Student: The target is a DUF447 family protein: MIHETIVTTAAHDGRPHIAPMGVRFDDGLAILAPFRPSATLDNIIATQAAVINFTTDARVFAGCVTGYANDWPTLPATVVNSVRLADSLAHTELELHSLQDDPQRPILRMKSVYRETHGPFEGFNRAQNAVVEGAILVSRLFMLPAEKVDSEMAYLQIAIDKTAGERERVAWNWITAAVKRHRANARTSGESPQPDTALNTSAPERR

The starting nanobody is: QVQLQESGGGLVQAGGSLRLSCAASGNIDSGQATGWYRQAPGKEREFVAAIAPDGSTNYADSVKGRFTISRDNAKNTVYLQMNSLKPEDTAVYYCASTFNPYWGQGTQVTVSS

In silico complex, binder last:
Amino acid sequence: MIHETIVTTAAHDGRPHIAPMGVRFDDGLAILAPFRPSATLDNIIATQAAVINFTTDARVFAGCVTGYANDWPTLPATVVNSVRLADSLAHTELELHSLQDDPQRPILRMKSVYRETHGPFEGFNRAQNAVVEGAILVSRLFMLPAEKVDSEMAYLQIAIDKTAGERERVAWNWITAAVKRHRANARTSGESPQPDTALNTSAPERR
Amino acid sequence: QVQLQESGGGLVQAGGSLRLSCAASGNIDSGQATGWYRQAPGKEREFVAAIAPDGSTNYADSVKGRFTISRDNAKNTVYLQMNSLKPEDTAVYYCASTFNPYWGQGTQVTVSS
């Protein structure tokens, strides 16, 4: 079973890093397998620590994967030399147990040393799931056929239209803007029906 | 946040070669594919090539067999080797990743006949 989580780490100097990451649990250990290059990997090697954050805030997933909002508030962890999300339902603090080194995809085995619940899970929301699936599509846009992406986005839009709140709509707008940015020829392959007003809130950055 | 910088553009004769570089800096994270796009004057920006974190690649049909994308993880740099260049390859070339939503200045490639 793979858990869709937010993994937080700190650089040696304390700078936070926030990454959506699938986490597996095996024999009481958390298993993380980032591809190189990875700030998450480098921070875990330097500090021997990480934090798993369990959240239903779809904006963190979409904002980090698209790059439209990747600087979310953090607090110091309770026991490890790392940070947690300031706003999450629960978090688990981890210490590095072992590293299986690899030139492309190292495996981190991490021991849970502290857990805390911050708020209740209030049930599934279809739009939150649609944002997570949309973020996965965005992370793979360069490798997927255009018609596959269009078909899946159209299906996910149904869940957004029926069940999205404010947070899910903000997150979904970042997802659709990222798809549009990838599609230089979107008009020739099945254009999104939404007007493109989201680009007016994105600062034109040269960095 | 990831910062991307394109370089290696220039003027070249048809049939010639260039190598473009996309140097990444800042908060690099796993799971990012890096891609190249190009935009000719008066045309829409189009996909050229991409490389995924596992080393798999994707190419536009117009460049298959002529262009090669590669990655040097030690330098955080993605390369686009462009061989057998044609006048229709003339464009500004941009690199992009999923974690950088903004376009940079790009690098100009001009292929003379």

Tutor: All the structures and outcomes here are computed predictions, not measurements.

Student: Numbering the nanobody sequentially, is predicted binding enhanced by Ser56 to Thr with Pro101 to Ile?

Tutor: No, essentially unaltered, so the parent sequence stays. In CDR2, Thr56 rests against target Met143, which serine only grazed. In CDR3, Ile101 packs against target Arg181 but gives up proline's backbone hydrogen bond to it and contacts with target Gly67 and Tyr68. Gains and losses may cancel.

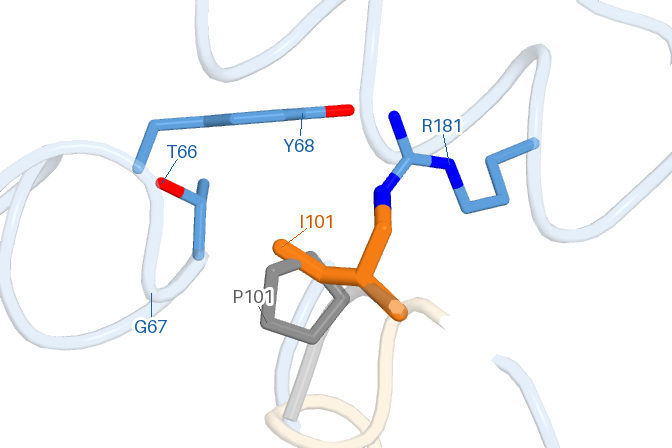
Pro101 to Ile near target Gly67, Tyr68 and Arg181, with the old side chain gray, the new one orange and target residues blue. Each close-up shows one of several predicted models, with close polar atoms joined by dashes; the description keeps to bonds found in a majority of the models.

Student: With Asn100 to Asp and Tyr102 to Leu, is the nanobody expected to hold on as well as before?

Tutor: No, it holds on less well in the prediction. Asn100's backbone bond and Tyr102's light touch, both with target Arg181, disappear. The pose shifts, and neither new residue finds a steady partner.

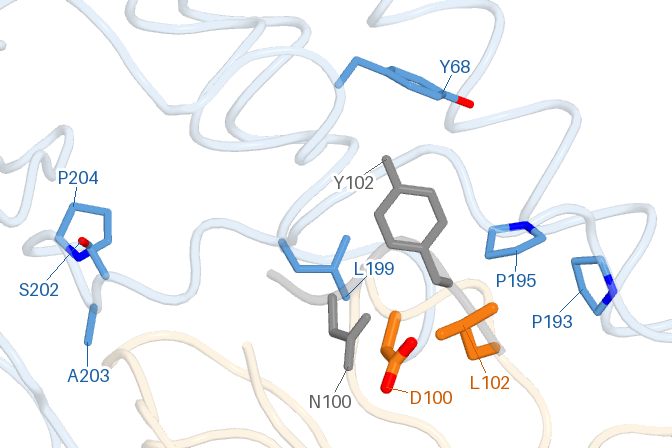
Asn100 to Asp and Tyr102 to Leu, with target Tyr68, Pro193 and Pro195.

Student: Would Ala52 to Met with Pro101 to Leu be a step backward?

Tutor: No, a predicted step forward, and this becomes the parent sequence. Met52 in CDR2 keeps alanine's contact with target Met143, while Leu101 packs against target Gly67 and Arg181, losing proline's backbone bond. Longer nonpolar side chains may fit the shifted pose better, though either substitution could be responsible.

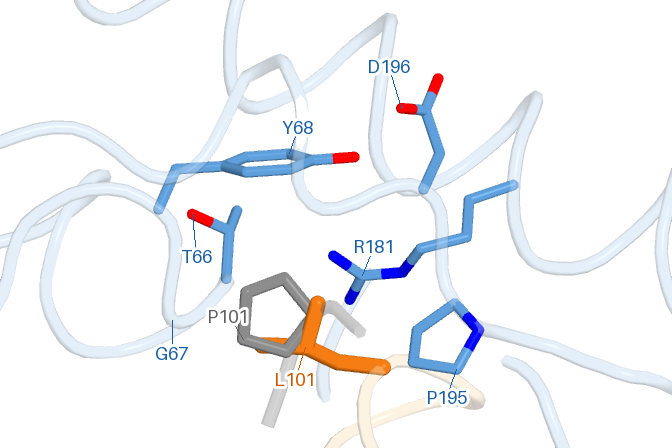
Pro101 to Leu, with target Gly67, Tyr68 and Arg181.

Student: Can Pro53 to Trp with Asn100 to Thr out-bind the parent sequence?

Tutor: No, it is predicted to fall far short. Trp53 keeps proline's contact with target Phe35 and reaches Ser139 and Arg140, but loses a backbone bond to target Gln104. Thr100 loses the hold that Asn100 now has on target His182 and Asn185. The bulky ring or the branched threonine may unseat the loops.

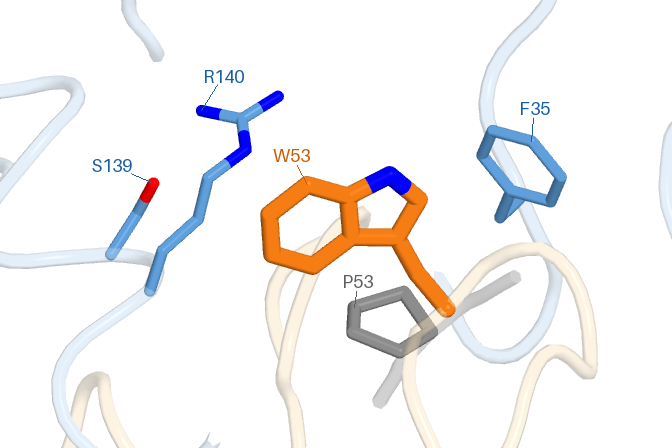
Pro53 to Trp, with target Phe35, Ser139 and Arg140.

Student: Is predicted binding enhanced by Asn100 to Gly alone?

Tutor: Yes, enhanced, and it is carried forward. Glycine gives up asparagine's bond to target His182 and only brushes target Arg181 and Asn185. However, nanobody Phe99 and Arg45 gain backbone bonds to target Asn185 and Arg187, respectively. Removing the side chain plausibly lets the nanobody settle against this helix.

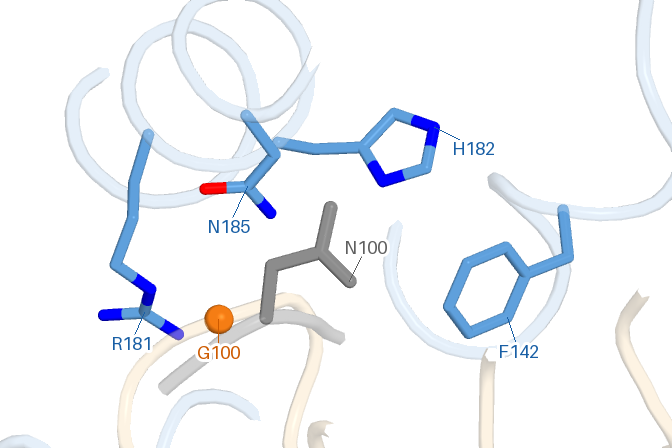
Asn100 to Gly, with target Arg181, His182 and Asn185.

Student: With Gly55 to Leu and Asn58 to Leu, does the modelled hold stay as good?

Tutor: No, it is predicted to hold on far less well. Leu55 presses on target Gln104, which glycine only skimmed, and neighbouring Asp54 loses its bond there. Leu58 contacts target Phe142, but its nonpolar side chain cannot reproduce asparagine's hydrogen bond to that residue's backbone.

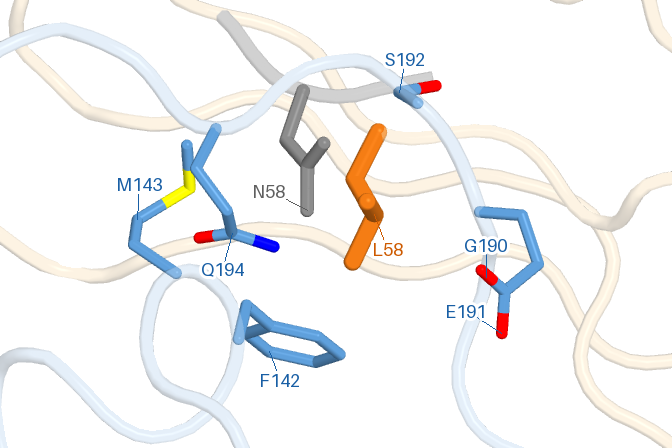
Asn58 to Leu, with target Phe142 and Met143.

Student: Would Gln32 to Phe with Phe99 to Thr be a step backward?

Tutor: No, a step forward in the prediction, and both join the parent sequence. CDR1 position 32 has no steady target contact before or after. Phe99 lay against target Val138, Ser139, Leu141, Phe142 and His182, whereas Thr99 makes only glancing contacts. The pose shifts, and nanobody Asp29 gains hydrogen bonds to target Ser38 and Thr40. The benefit may come from that reseating.

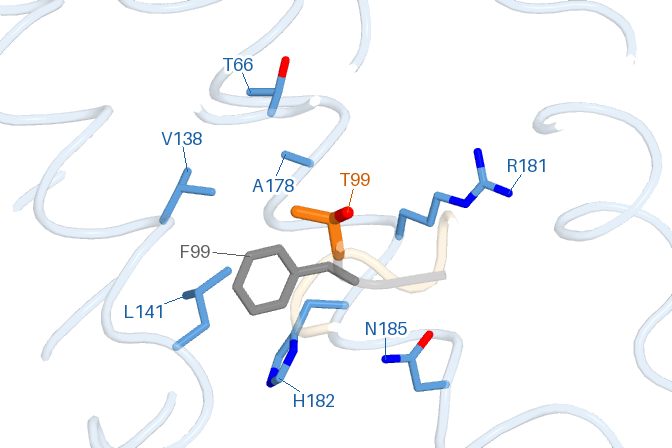
Phe99 to Thr, with target Val138, Leu141 and His182.

Student: Can Gly100 to Asn with Leu101 to Pro out-bind the parent sequence?

Tutor: No, it falls far short in the prediction. Asn100 keeps the backbone bond glycine now makes to target Arg181, and Pro101 adds target Tyr68 to leucine's contact with Gly67. But the pose moves, and framework Tyr37 loses its bond to target Asn185. Restoring these starting residues may leave CDR3 too stiff.

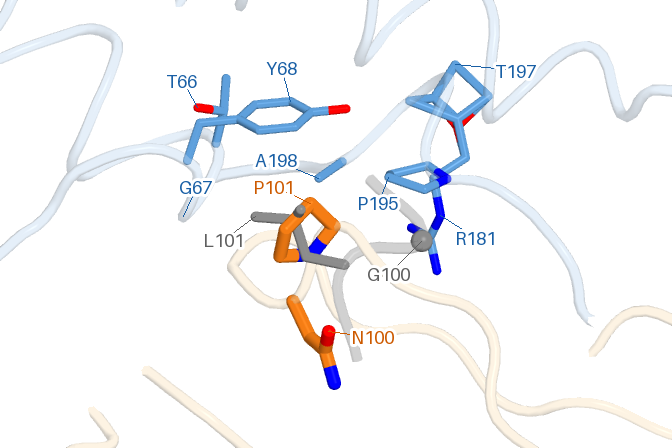
Gly100 to Asn and Leu101 to Pro, with target Gly67, Tyr68 and Arg181.

Student: Is predicted binding enhanced by Ser30 to Asn with Gly100 to Leu?

Tutor: No, diminished. In CDR1, Asn30 keeps serine's bond to target Phe35 and trades contact with target Pro34 for a backbone bond with Pro37. Leu100 packs against target Phe142, Arg181, His182 and Asn185, but loses glycine's backbone bond. Extra packing may not repay that loss.

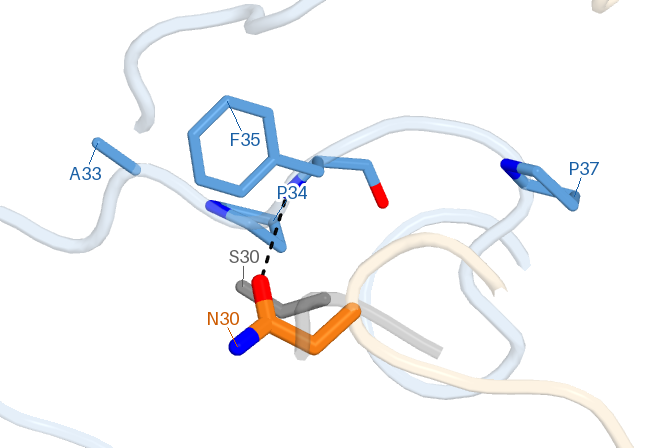
Ser30 to Asn, with target Pro34, Phe35 and Pro37.

Student: With Ser30 to Gly, is the nanobody expected to hold on as well?

Tutor: Yes, just as well in the prediction, so the parent sequence stands. Serine's contact with target Pro34 and bond to Phe35 go. Nanobody Gly31 gains backbone bonds with target Phe35 and Pro37, which may compensate.

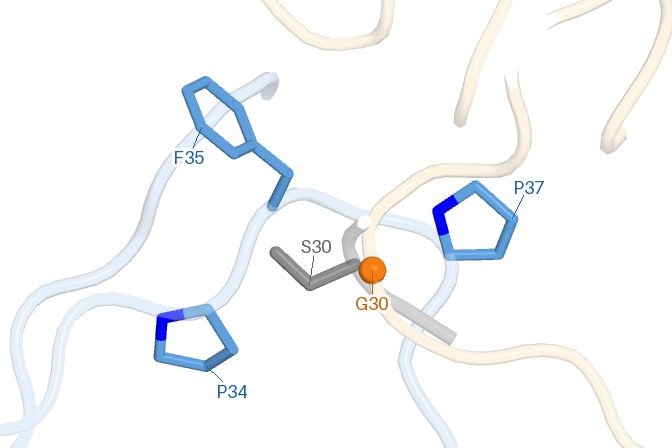
Ser30 to Gly, with target Pro34, Phe35 and Pro37.

Student: Would Ser56 to Trp be a step backward?

Tutor: Yes, predicted binding worsens sharply. Both residues only graze target Met143, so local contacts don't explain it. The pose shifts and nanobody Asp29 loses its bond to the backbone of target Thr40, so the large ring may act indirectly.

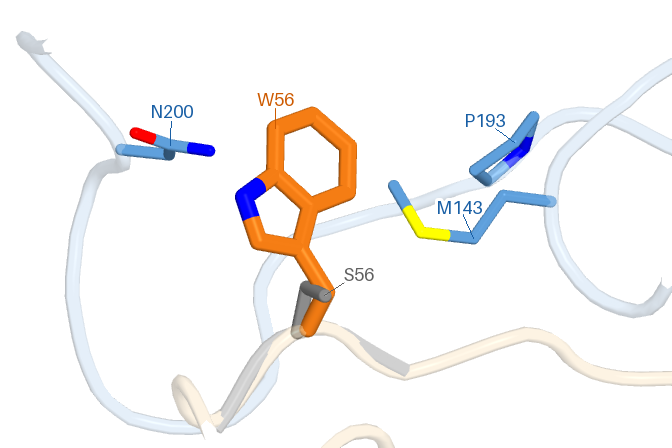
Ser56 to Trp near target Met143, with the old binder laid onto the new pose.

Student: Can Asn58 to Val with Leu101 to Gly out-bind the parent sequence?

Tutor: No, it is predicted to fall well short, by a large margin. Val58 still touches target Met143 but lacks asparagine's bond to the backbone of target Phe142. Gly101 loses leucine's packing on target Gly67. Either loss could unsettle the pose.

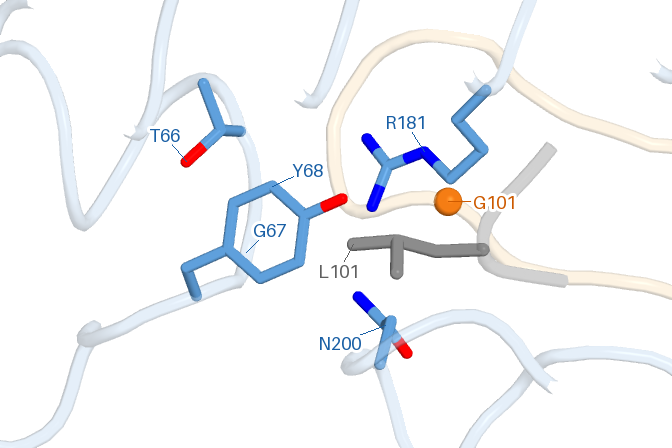
Leu101 to Gly, with target Thr66, Gly67 and Arg181.

Student: Is predicted binding enhanced by Ala33 to Leu with Ser56 to Thr?

Tutor: No, diminished. Thr56, like serine, only brushes target Met143. In CDR1, Leu33 keeps alanine's contact with target Phe142 and reaches Arg140, but nanobody Tyr37 and Asp54 lose hydrogen bonds to the target. Crowding near Phe142 is a possible cause.

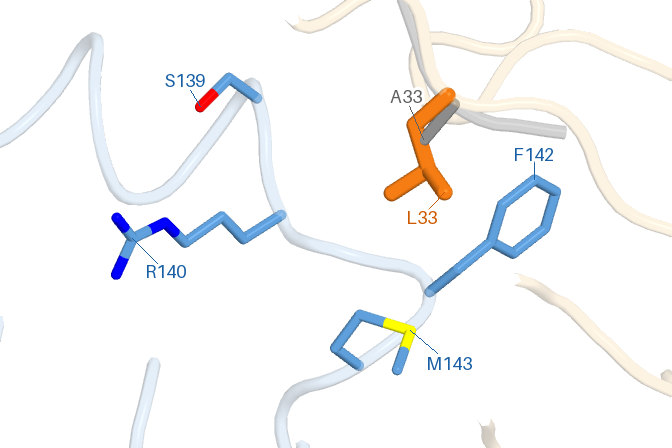
Ala33 to Leu, with target Arg140 and Phe142.

Student: With Asn27 to Ala and Tyr102 to Phe, does the modelled hold stay as good?

Tutor: Yes, just as good in the prediction, leaving the parent sequence unchanged. Ala27 in CDR1 loses asparagine's hydrogen bond to target His17, and Phe102 loses tyrosine's faint contact with target Asn200. Neither interaction seems essential.

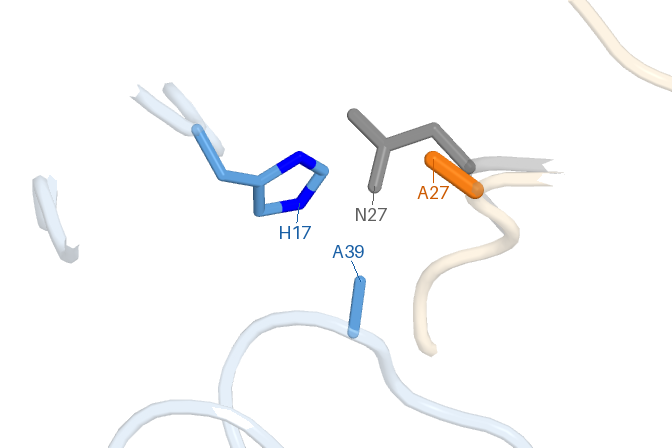
Asn27 to Ala, with target His17 and Ala39.

Student: Would Gly35 to Pro be a step backward?

Tutor: Yes, predicted binding worsens greatly. Proline, at the end of CDR1, packs against target Phe142, which glycine hardly reached. But nanobody Ala33 and Tyr37 lose contact with that ring, and Tyr37 loses its bond to target Asn185. Proline's rigid ring and missing backbone NH may distort the strand.

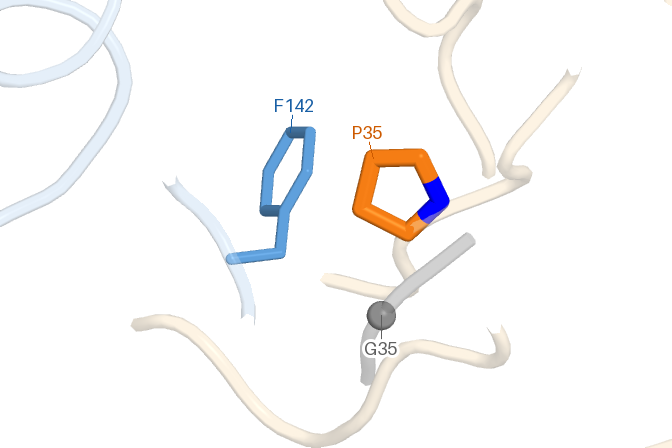
Gly35 to Pro, with target Phe142.

Student: Which design is best overall?

Tutor: The one carrying Gln32 to Phe, Ala52 to Met, Phe99 to Thr, Asn100 to Gly and Pro101 to Leu. It is predicted to bind far better than the start, with a confidently modelled interface.

Its sequence is: QVQLQESGGGLVQAGGSLRLSCAASGNIDSGFATGWYRQAPGKEREFVAAIMPDGSTNYADSVKGRFTISRDNAKNTVYLQMNSLKPEDTAVYYCASTTGLYWGQGTQVTVSS

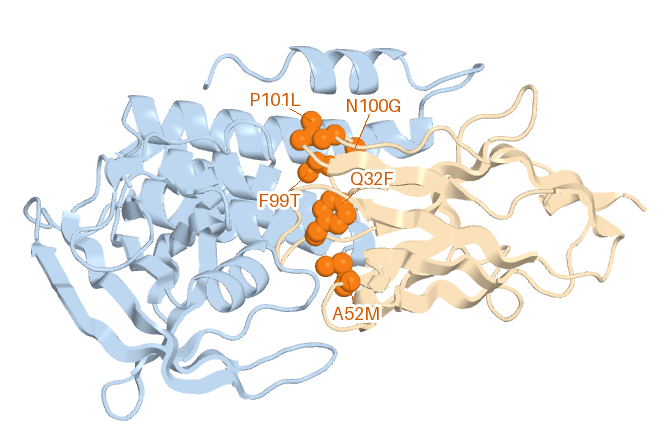
The whole final complex, with the target pale blue, the binder pale orange and side chains that differ from the start as orange spheres.

Student: What does this target want from a binder?

Tutor: The predictions favor surrounding target Phe142 with the nanobody's small Ala33, Gly35 and Ala50 and aromatic Tyr37 and Phe47. Beside them, nonpolar Met52 meets target Arg140 and Met143, and polar Asn58 bonds to the backbone of target Phe142.

Along the target helix bearing Arg181, His182 and Asn185, they favor backbone bonds from nanobody Thr98 and Gly100, with Leu101 on target Gly67. Glycine at 100 is the only gain shown by a lone substitution. Around target Phe35 to Thr40, nanobody Ile28, Pro53 and Asp54 supply packing and Asp29 supplies hydrogen bonds, while positions 27 and 30 tolerate smaller residues.

They disfavor proline at nanobody position 35 and tryptophan at 56. Paired trials also caution, less firmly, against nonpolar replacements at 58, added bulk at 33, 53 or 55, and replacing Leu101 with glycine or proline.